The site on this Cas2 protein from Zooshikella presents a mixed chemical problem. Aspartates and glutamates crowd its loops and helices, with a few hydrophobic side chains among them, so a binder has to cover the nonpolar patches without burying carboxylates that have no partner. The binder here is a nanobody. None of these designs has been made or assayed, and all structures and binding effects are predictions.

Target sequence: MAIYYIAYELHDGELDDYCSMDEVLQKLGAKKIMPFMWFIQLPGSQVKIFEMIKKYLPDPEHDKLLVIKPREVCKTKTLSFIPGTKALAVETPVT

Starting nanobody: QVQLVETGGGLVQAGGSLRLSCVASGGTSSIQSMGWFRQAPGKERDFVAGIQFRTDITYYQDSVKGRFTISRDNAKNTVYLQMNSLKPEDTAVYYCKARRRNPYDSYRRENVWGRGTLVTVSS

The predicted pose of the binder on its target:
């Protein structure tokens, strides 16, 4: 089991297109931590997770996908996760 | 040019069921997804259910989860909406939508809409 952060953006996407991708991530056990950022704990490598999520994209030729495998659980706070703020002191991992 | 024709609307008592059909014709190989929207009188058109053609993933508005099921028959270019446990608040005109690649610019997508089919659920 490893920790991953997932961000995606659908090319020329509409609300219903995003519903399809959100449904997949929720069924995989992901938690939405920011409007375009998901947290998940899954077995496998970063490359394997990337290729797995890519298969669910409506249009993998034009949709954008980012998968981050951090060294440790990232610090988050309900107020913000914005570069340059001191609000990142509280850790809220999804386990 | 893709054309969509909805059928299956009608009057049904609360608790009943209906099955809507949407038949796509024309350049159907360009379709990436299909879905159903509904519009009640005086309200905006709302998403109901959709299916992505590449992945066969189905997705639903929360208010219809567990009651409605979207499916497709690729051989007939048809998408179905099975509506069970119907409620008066499901009364609306139901529209089929297809989202397709633009034939002249693959970076663009466009929507095609059917004319709609009326569903009335009486109490």
């Amino acid at each position: 089991m490893a920790i991953y952060y997932i961000a995606y953006e659908l090319h020329d996407g509409e609300l219903d297109d995003y519903c399809s991708m959100d449904e997949v991530l929720q069924k995989l056990g992901a938690k939405k931590i920011m409007p375009f950022m998901w947290f998940i704990q899954l077995p496998g490598s970063q490359v394997k997770i990337f290729e797995m999520i890519k298969k669910y994209l409506p249009d993998p030729e034009h949709d954008k996908l980012l998968v981050i495998k951090p060294r440790e659980v990232c610090k988050t706070k309900t107020l913000s996760f914005i570069p340059g703020t001191k609000a990142l002191a509280v850790e809220t991992p999804v386990t | 040019q893709v054309q969509l024709v909805e059928t299956g609307g009608g009057l049904v008592q609360a608790g009943g069921s209906l099955r809507l059909s949407c038949v796509a014709s024309g350049g159907t190989s360009s379709i990436q997804s299909m879905g159903w929207f509904r519009q009640a009188p005086g309200k905006e058109r709302d998403f109901v259910a959709g299916i992505q053609f590449r992945t066969d993933i189905t997705y639903y508005q929360d208010s219809v989860k567990g009651r409605f099921t979207i499916s497709r028959d690729n051989a007939k270019n048809t998408v179905y909406l099975q509506m069970n446990s119907l409620k008066p608040e499901d009364t609306a005109v139901y529209y089929c939508k297809a989202r397709r690649r633009n034939p002249y610019d693959s970076y663009r997508r466009e929507n095609v809409w059917g004319r709609g089919t009326l569903v009335t659920v009486s109490s």

Numbering runs sequentially along each chain and follows no antibody scheme. Substitutions are always in the nanobody, and each variant is compared with the parent, meaning the best design so far.

The first variant changes Tyr59 to Lys in CDR2, where the ring rests against Cys19 and Ser20 on a target helix. It comes out far behind in the prediction, and the complex cannot be placed reliably. Even with acidic residues nearby, a flexible, charged chain is probably a poor replacement for that flat ring.

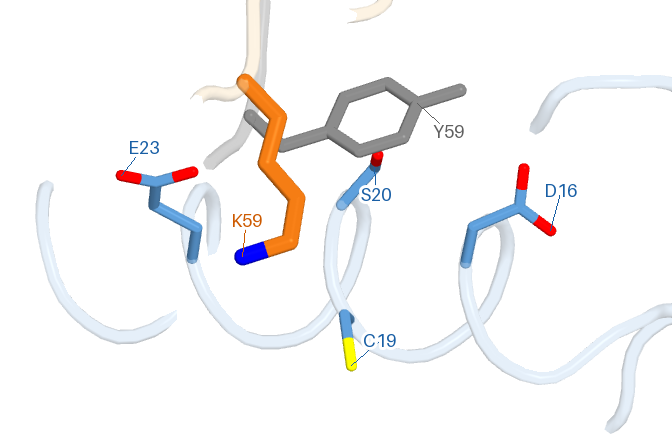
Tyr59 to Lys near target Asp16, Cys19, Ser20 and Glu23, with the old side chain gray, the new one orange and target residues blue. These views use one predicted model apiece and draw its polar contacts as dashes; some don't hold up in repeat predictions, and the text doesn't count them.

Next come Gln52 to Ser and Arg54 to Lys in CDR2, with Ser106 to Asp in CDR3. Gln52 touches target Ser20 and Pro58, Arg54 hydrogen-bonds to the target backbone at Lys55 and Leu57 and leans on Pro60, and Ser106 grazes target His62. The calculation rates this variant about level with the parent. Ser52 has no lasting contact, Lys54 keeps only the Lys55 bond, and the Asp106 backbone bonds to His62. Losses and gains may cancel.

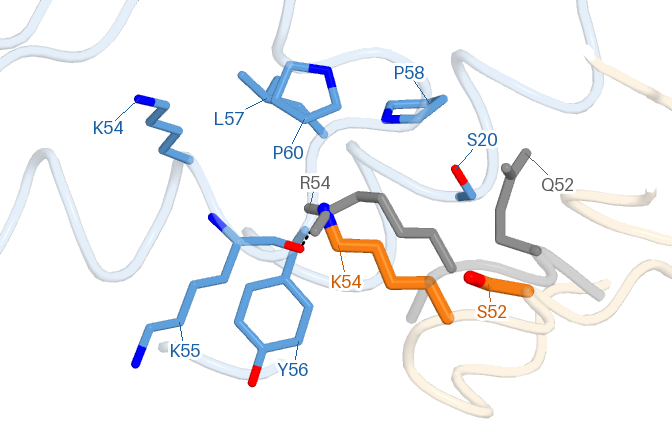
Arg54 to Lys and Gln52 to Ser, with target Ser20, Lys55, Leu57, Pro58 and Pro60.

Another variant combines Ser33 to Asn in CDR1, Thr55 to Ile in CDR2 and Arg99 to Ile in CDR3. Ser33 brushes target Asp17, Thr55 sits against target Tyr56, and Arg99 forms salt bridges with target Asp12, Glu14 and Asp17. The combination is disfavored by the calculation. No dependable pose emerges, and any of the three could be responsible.

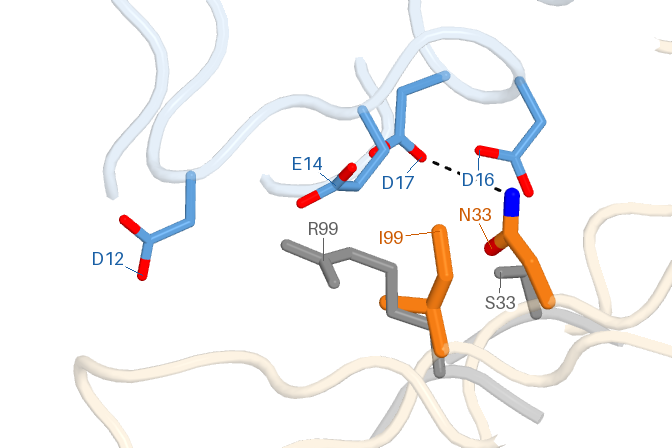
Arg99 to Ile and Ser33 to Asn, with target Asp12, Glu14, Asp16 and Asp17.

Ile57 to Phe, Tyr59 to Glu and Tyr107 to Ile are tried together. Ile57 in CDR2 nestles against target Val24 and Tyr56, Tyr59 covers the helix, and Tyr107 in CDR3 lies against target His11 and His62. The result is far inferior by the score, with no trustworthy pose. Glu59 would put negative charge near target Asp16 and Glu23, a plausible cause, though it is not isolated.

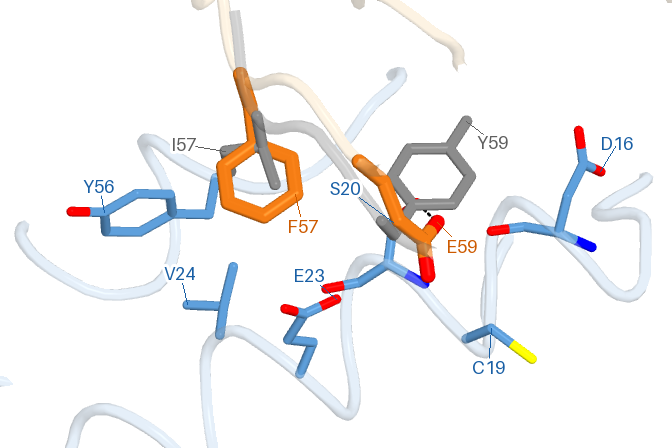
Tyr59 to Glu and Ile57 to Phe, with target Asp16, Cys19, Ser20, Glu23, Val24 and Tyr56.

Gln52 to Phe, on its own, replaces the amide lying between target Ser20 and Pro58. The prediction barely moves. The ring touches Pro58 but not Ser20, and Arg54 loses contact with target Pro60, so the extra hydrophobic surface seems to bring no net gain.

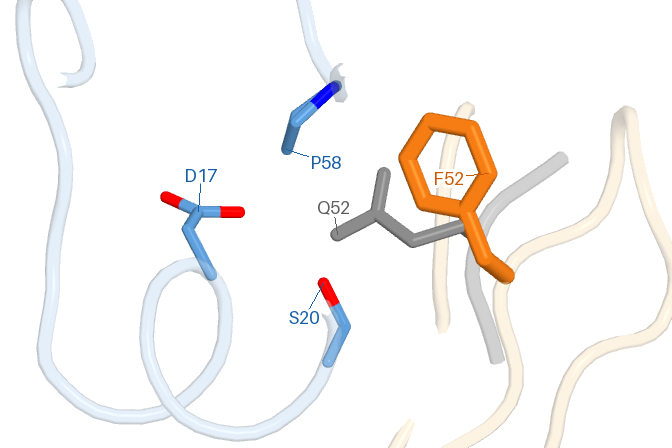
Gln52 to Phe, with target Asp17, Ser20 and Pro58.

Tyr107 to Asn exchanges the ring beside target His11 and His62 for a small amide, at a position whose backbone also hydrogen-bonds to His11. By the score, variant and parent are roughly equal. Asn107 keeps the backbone bond and adds a hydrogen bond to His62, which may compensate for the lost packing.

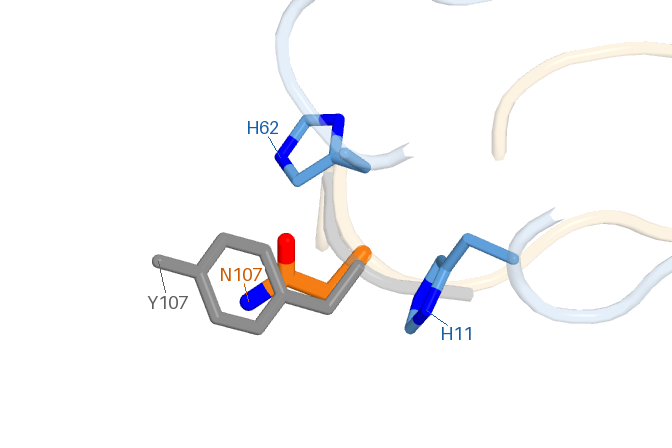
Tyr107 to Asn, with target His11 and His62.

Arg54 to Gln, Arg99 to Asp and Tyr107 to Ile together alter the contacts with the target's Lys55 and Leu57 backbone, its acidic cluster and its two histidines. The calculation strongly disfavors this variant and gives no reliable pose. Two positive charges disappear and a carboxylate is added opposite Asp12, Glu14 and Asp17, so repulsion is a reasonable guess.

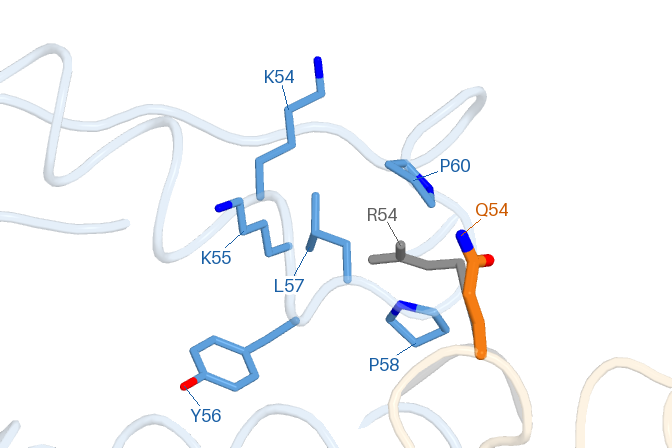
Arg54 to Gln, overlaid on the parent's pose, with target Lys55, Tyr56, Leu57, Pro58 and Pro60.

Thr58 to Ser removes a methyl group from a CDR2 residue that only skims target Glu23. The variant comes out about even in the prediction. Serine makes the same marginal contact, suggesting that the methyl contributes little.

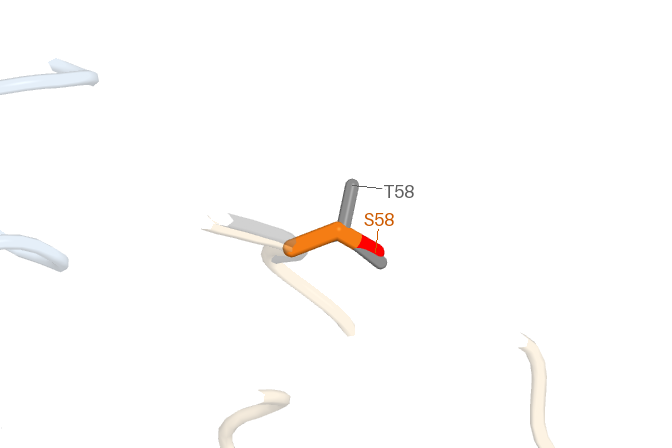
Thr58 to Ser, with no target residue close enough to be drawn.

Arg99 to Met removes the charge that pairs with target Asp12, Glu14 and Asp17, along with a hydrogen bond to the Asp12 backbone. The calculation shows no real preference either way. Met99 makes no persistent contact, while the nanobody's Arg109 trades its salt bridge with target Asp59 for one with Asp17. That shift may cover the loss, and Arg99 appears less essential than its contacts suggest.

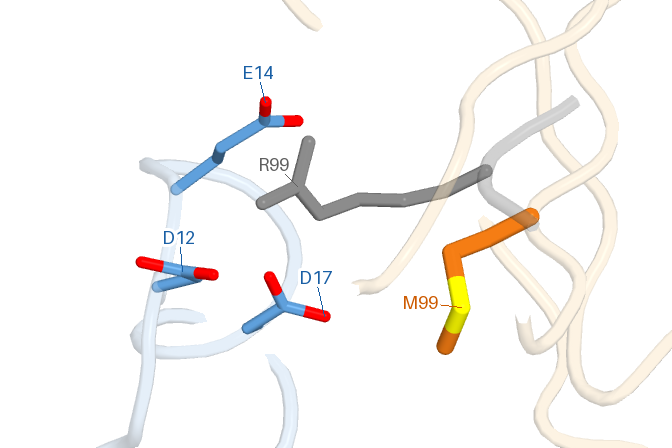
Arg99 to Met, with target Asp12, Glu14 and Asp17.

The following variant carries Tyr59 to Trp, Lys97 to Ala and Arg109 to Tyr. Tyr59 lies on the helix, Lys97 in CDR3 pairs with target Glu14 and Asp16, and Arg109, also in CDR3, pairs with target Asp59 and Asp63 and hydrogen-bonds to His11 and Asp12. It falls far behind in the prediction, without a credible pose. The bulkier ring or the lost charges could explain this.

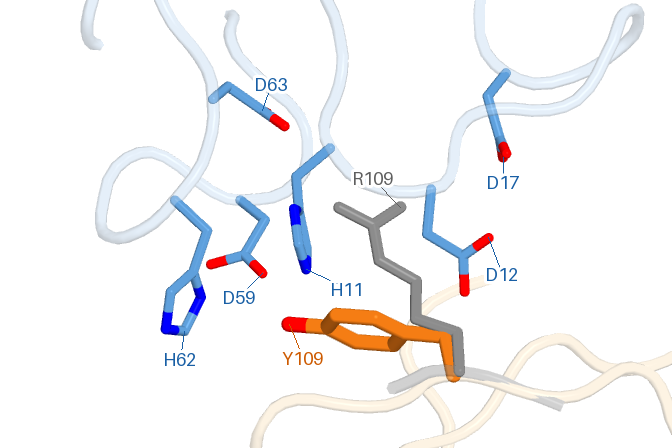
Arg109 to Tyr, overlaid on the parent's pose, with target His11, Asp12, Asp59 and Asp63.

Arg109 to Tyr is then tried alone, at the same position facing target His11, Asp12, Asp59 and Asp63. It is favored by the calculation and becomes the parent. Tyr109 lies against His11, keeps the backbone bond to Asp12 and hydrogen-bonds to Asp59, so packing and a neutral hydrogen bond can apparently replace the salt bridges. This also points to Trp59, Ala97 or both as the trouble in the preceding variant.

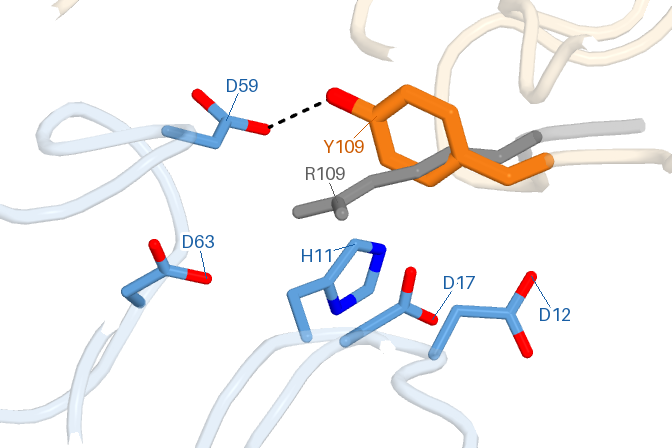
Arg109 to Tyr, with target His11, Asp12, Asp17, Asp59 and Asp63.

On this parent, Ser33 to Asn is combined with Thr55 to Val and Arg99 to Asn. Ser33 is at the edge of target Asp17, Thr55 meets target Tyr56, and Arg99 now pairs with Asp17 and bonds to the target backbone at His11 and Asp12. The variant is markedly inferior by the score, and its pose is uncertain. Since Met99 is tolerated in the earlier parent, Asn33 and the lost Thr55 hydroxyl are suspects too, although Arg99 may matter more with Arg109 gone.

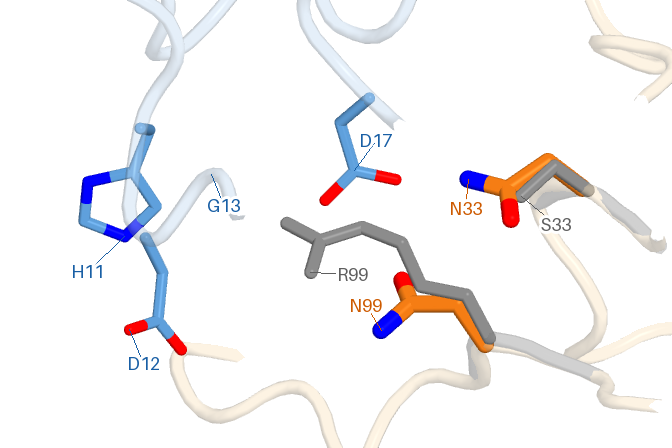
Arg99 to Asn and Ser33 to Asn, overlaid on the parent's pose, with target His11, Asp12, Gly13 and Asp17.

Ile57 to Leu, Thr58 to Ile and Arg108 to Ser come next. Ile57 now touches target Ser20, Val24 and Tyr56, while Thr58 and the CDR3 residue Arg108 hardly reach target Glu23 and Asp12, respectively. The prediction puts this variant far behind and settles on no firm pose. Isoleucine's branching may suit the hydrophobic patch, but the contacts cannot single out a cause.

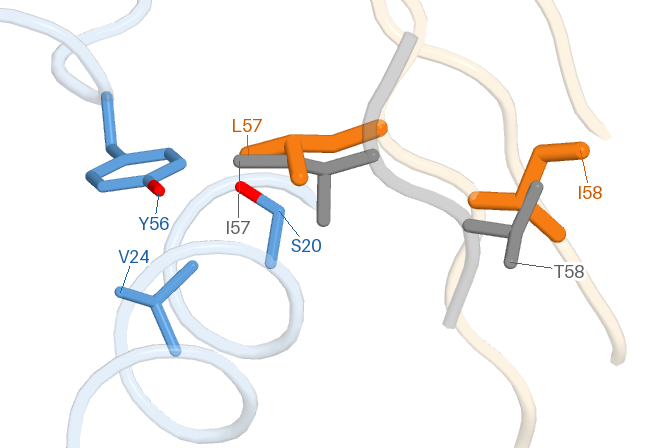
Ile57 to Leu and Thr58 to Ile, with target Ser20, Val24 and Tyr56.

Three CDR3 substitutions follow: Lys97 to Leu, Tyr107 to Pro and Tyr109 to Phe. Lys97 pairs with target Asp16, Tyr107 touches target His62 and bonds to His11 through its backbone, and Tyr109 hydrogen-bonds to target Asp59. The set is heavily disfavored by the calculation, with no convincing pose. Each substitution removes a hydrogen-bond donor, and proline also constrains the loop, so the acidic surface may be left short of partners.

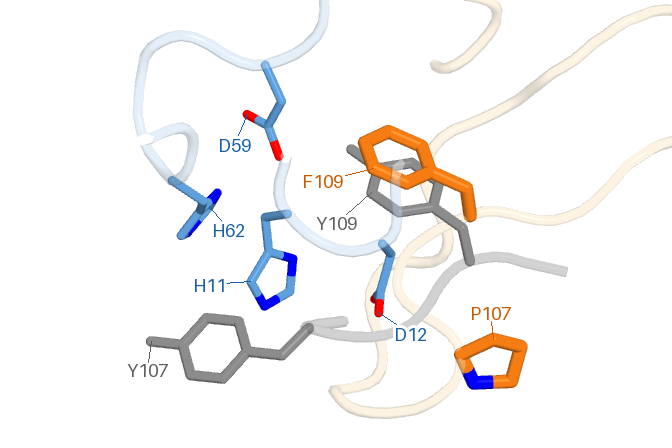
Tyr109 to Phe and Tyr107 to Pro, with target His11, Asp12, Asp59 and His62.

Another variant takes Gln32 to Asn in CDR1, with Tyr109 to Arg and Asn111 to Ser in CDR3. Gln32 lightly touches target Pro58 and Asp59, Tyr109 contacts target His11, Asp12 and Asp59, and Asn111 hydrogen-bonds to target Glu14. It comes out far ahead in the prediction and becomes the parent. Asn32 has no stable contact, Ser111 keeps the Glu14 bond, and Arg109 now pairs with target Asp17 while lying against Asp12 and Asp59. Elsewhere, Gln52 gains a hydrogen bond to target Ser20, and Tyr59 and Lys97 close in on target Asp16. Arg109 simply restores the starting residue, so the gain over the start comes from Asn32, Ser111 or both. Shorter side chains may let the loops seat better.

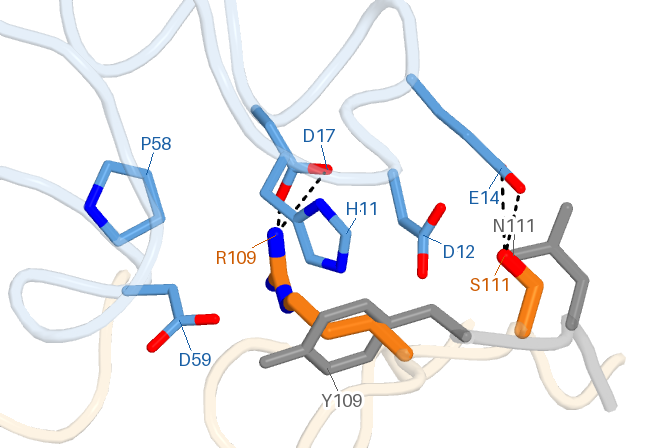
Tyr109 to Arg and Asn111 to Ser, with target His11, Asp12, Glu14, Asp17, Pro58 and Asp59.

Gln52 to Arg, Ser106 to Asp and Ser111 to Asp are then combined. Gln52 and Ser111 hydrogen-bond to target Ser20 and Glu14, respectively, and Ser106 just reaches target His62. By the score this variant is much inferior, and no clear pose results. Asp106 appears earlier in a neutral variant, so crowding by Arg52 or repulsion between Asp111 and Glu14 seems more likely.

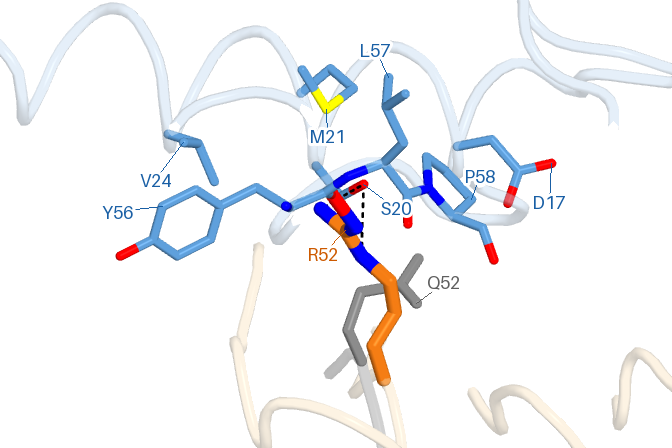
Gln52 to Arg, with target Asp17, Ser20, Val24, Tyr56 and Pro58.

The best design overall is the starting nanobody with Gln32 to Asn and Asn111 to Ser. It comes out far ahead of the start in the prediction, with moderate confidence in the modelled interface.

Final sequence: QVQLVETGGGLVQAGGSLRLSCVASGGTSSINSMGWFRQAPGKERDFVAGIQFRTDITYYQDSVKGRFTISRDNAKNTVYLQMNSLKPEDTAVYYCKARRRNPYDSYRRESVWGRGTLVTVSS

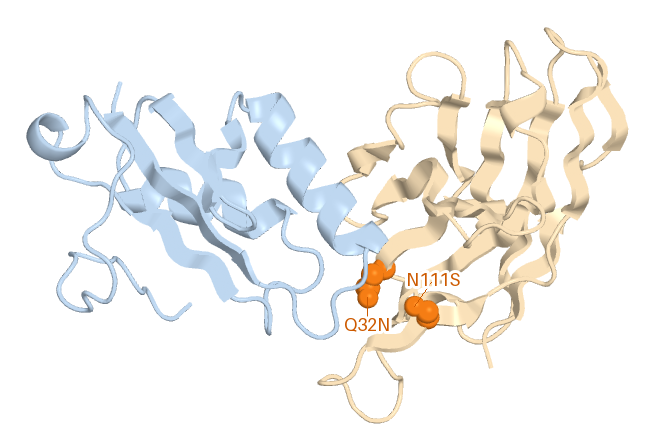
The whole final complex, with the target pale blue, the nanobody pale orange and its substituted Asn32 and Ser111 side chains as orange spheres.

For this target, the predictions favor nonpolar packing on the helices and hydrogen-bond donors facing the acidic residues. Tyr59 has the clearest support, covering target Asp16, Cys19, Ser20 and Glu23 alongside framework Phe37 and Phe47, with framework Lys65 pairing with Glu23. Ile57 and Thr55 cover the patch formed by target Val24 and Tyr56, and Arg54 bonds to the nearby target backbone. In CDR3, Lys97, Arg99, Arg101 and Arg109 meet target Glu14, Asp16, Asp17 and Asp59, though not every charge is needed: Met is tolerated at 99, and Tyr improves on Arg at 109 in the starting design. Short polar residues at 32 and 111 are favored as a pair, and positions 52, 58 and 107 allow some variation.

The calculations argue most directly against lysine at 59. On weaker evidence from combined substitutions, they also discourage other replacements of Tyr59, changes to Ile57 or Lys97, and new carboxylates at 99 or 111, opposite the target's own.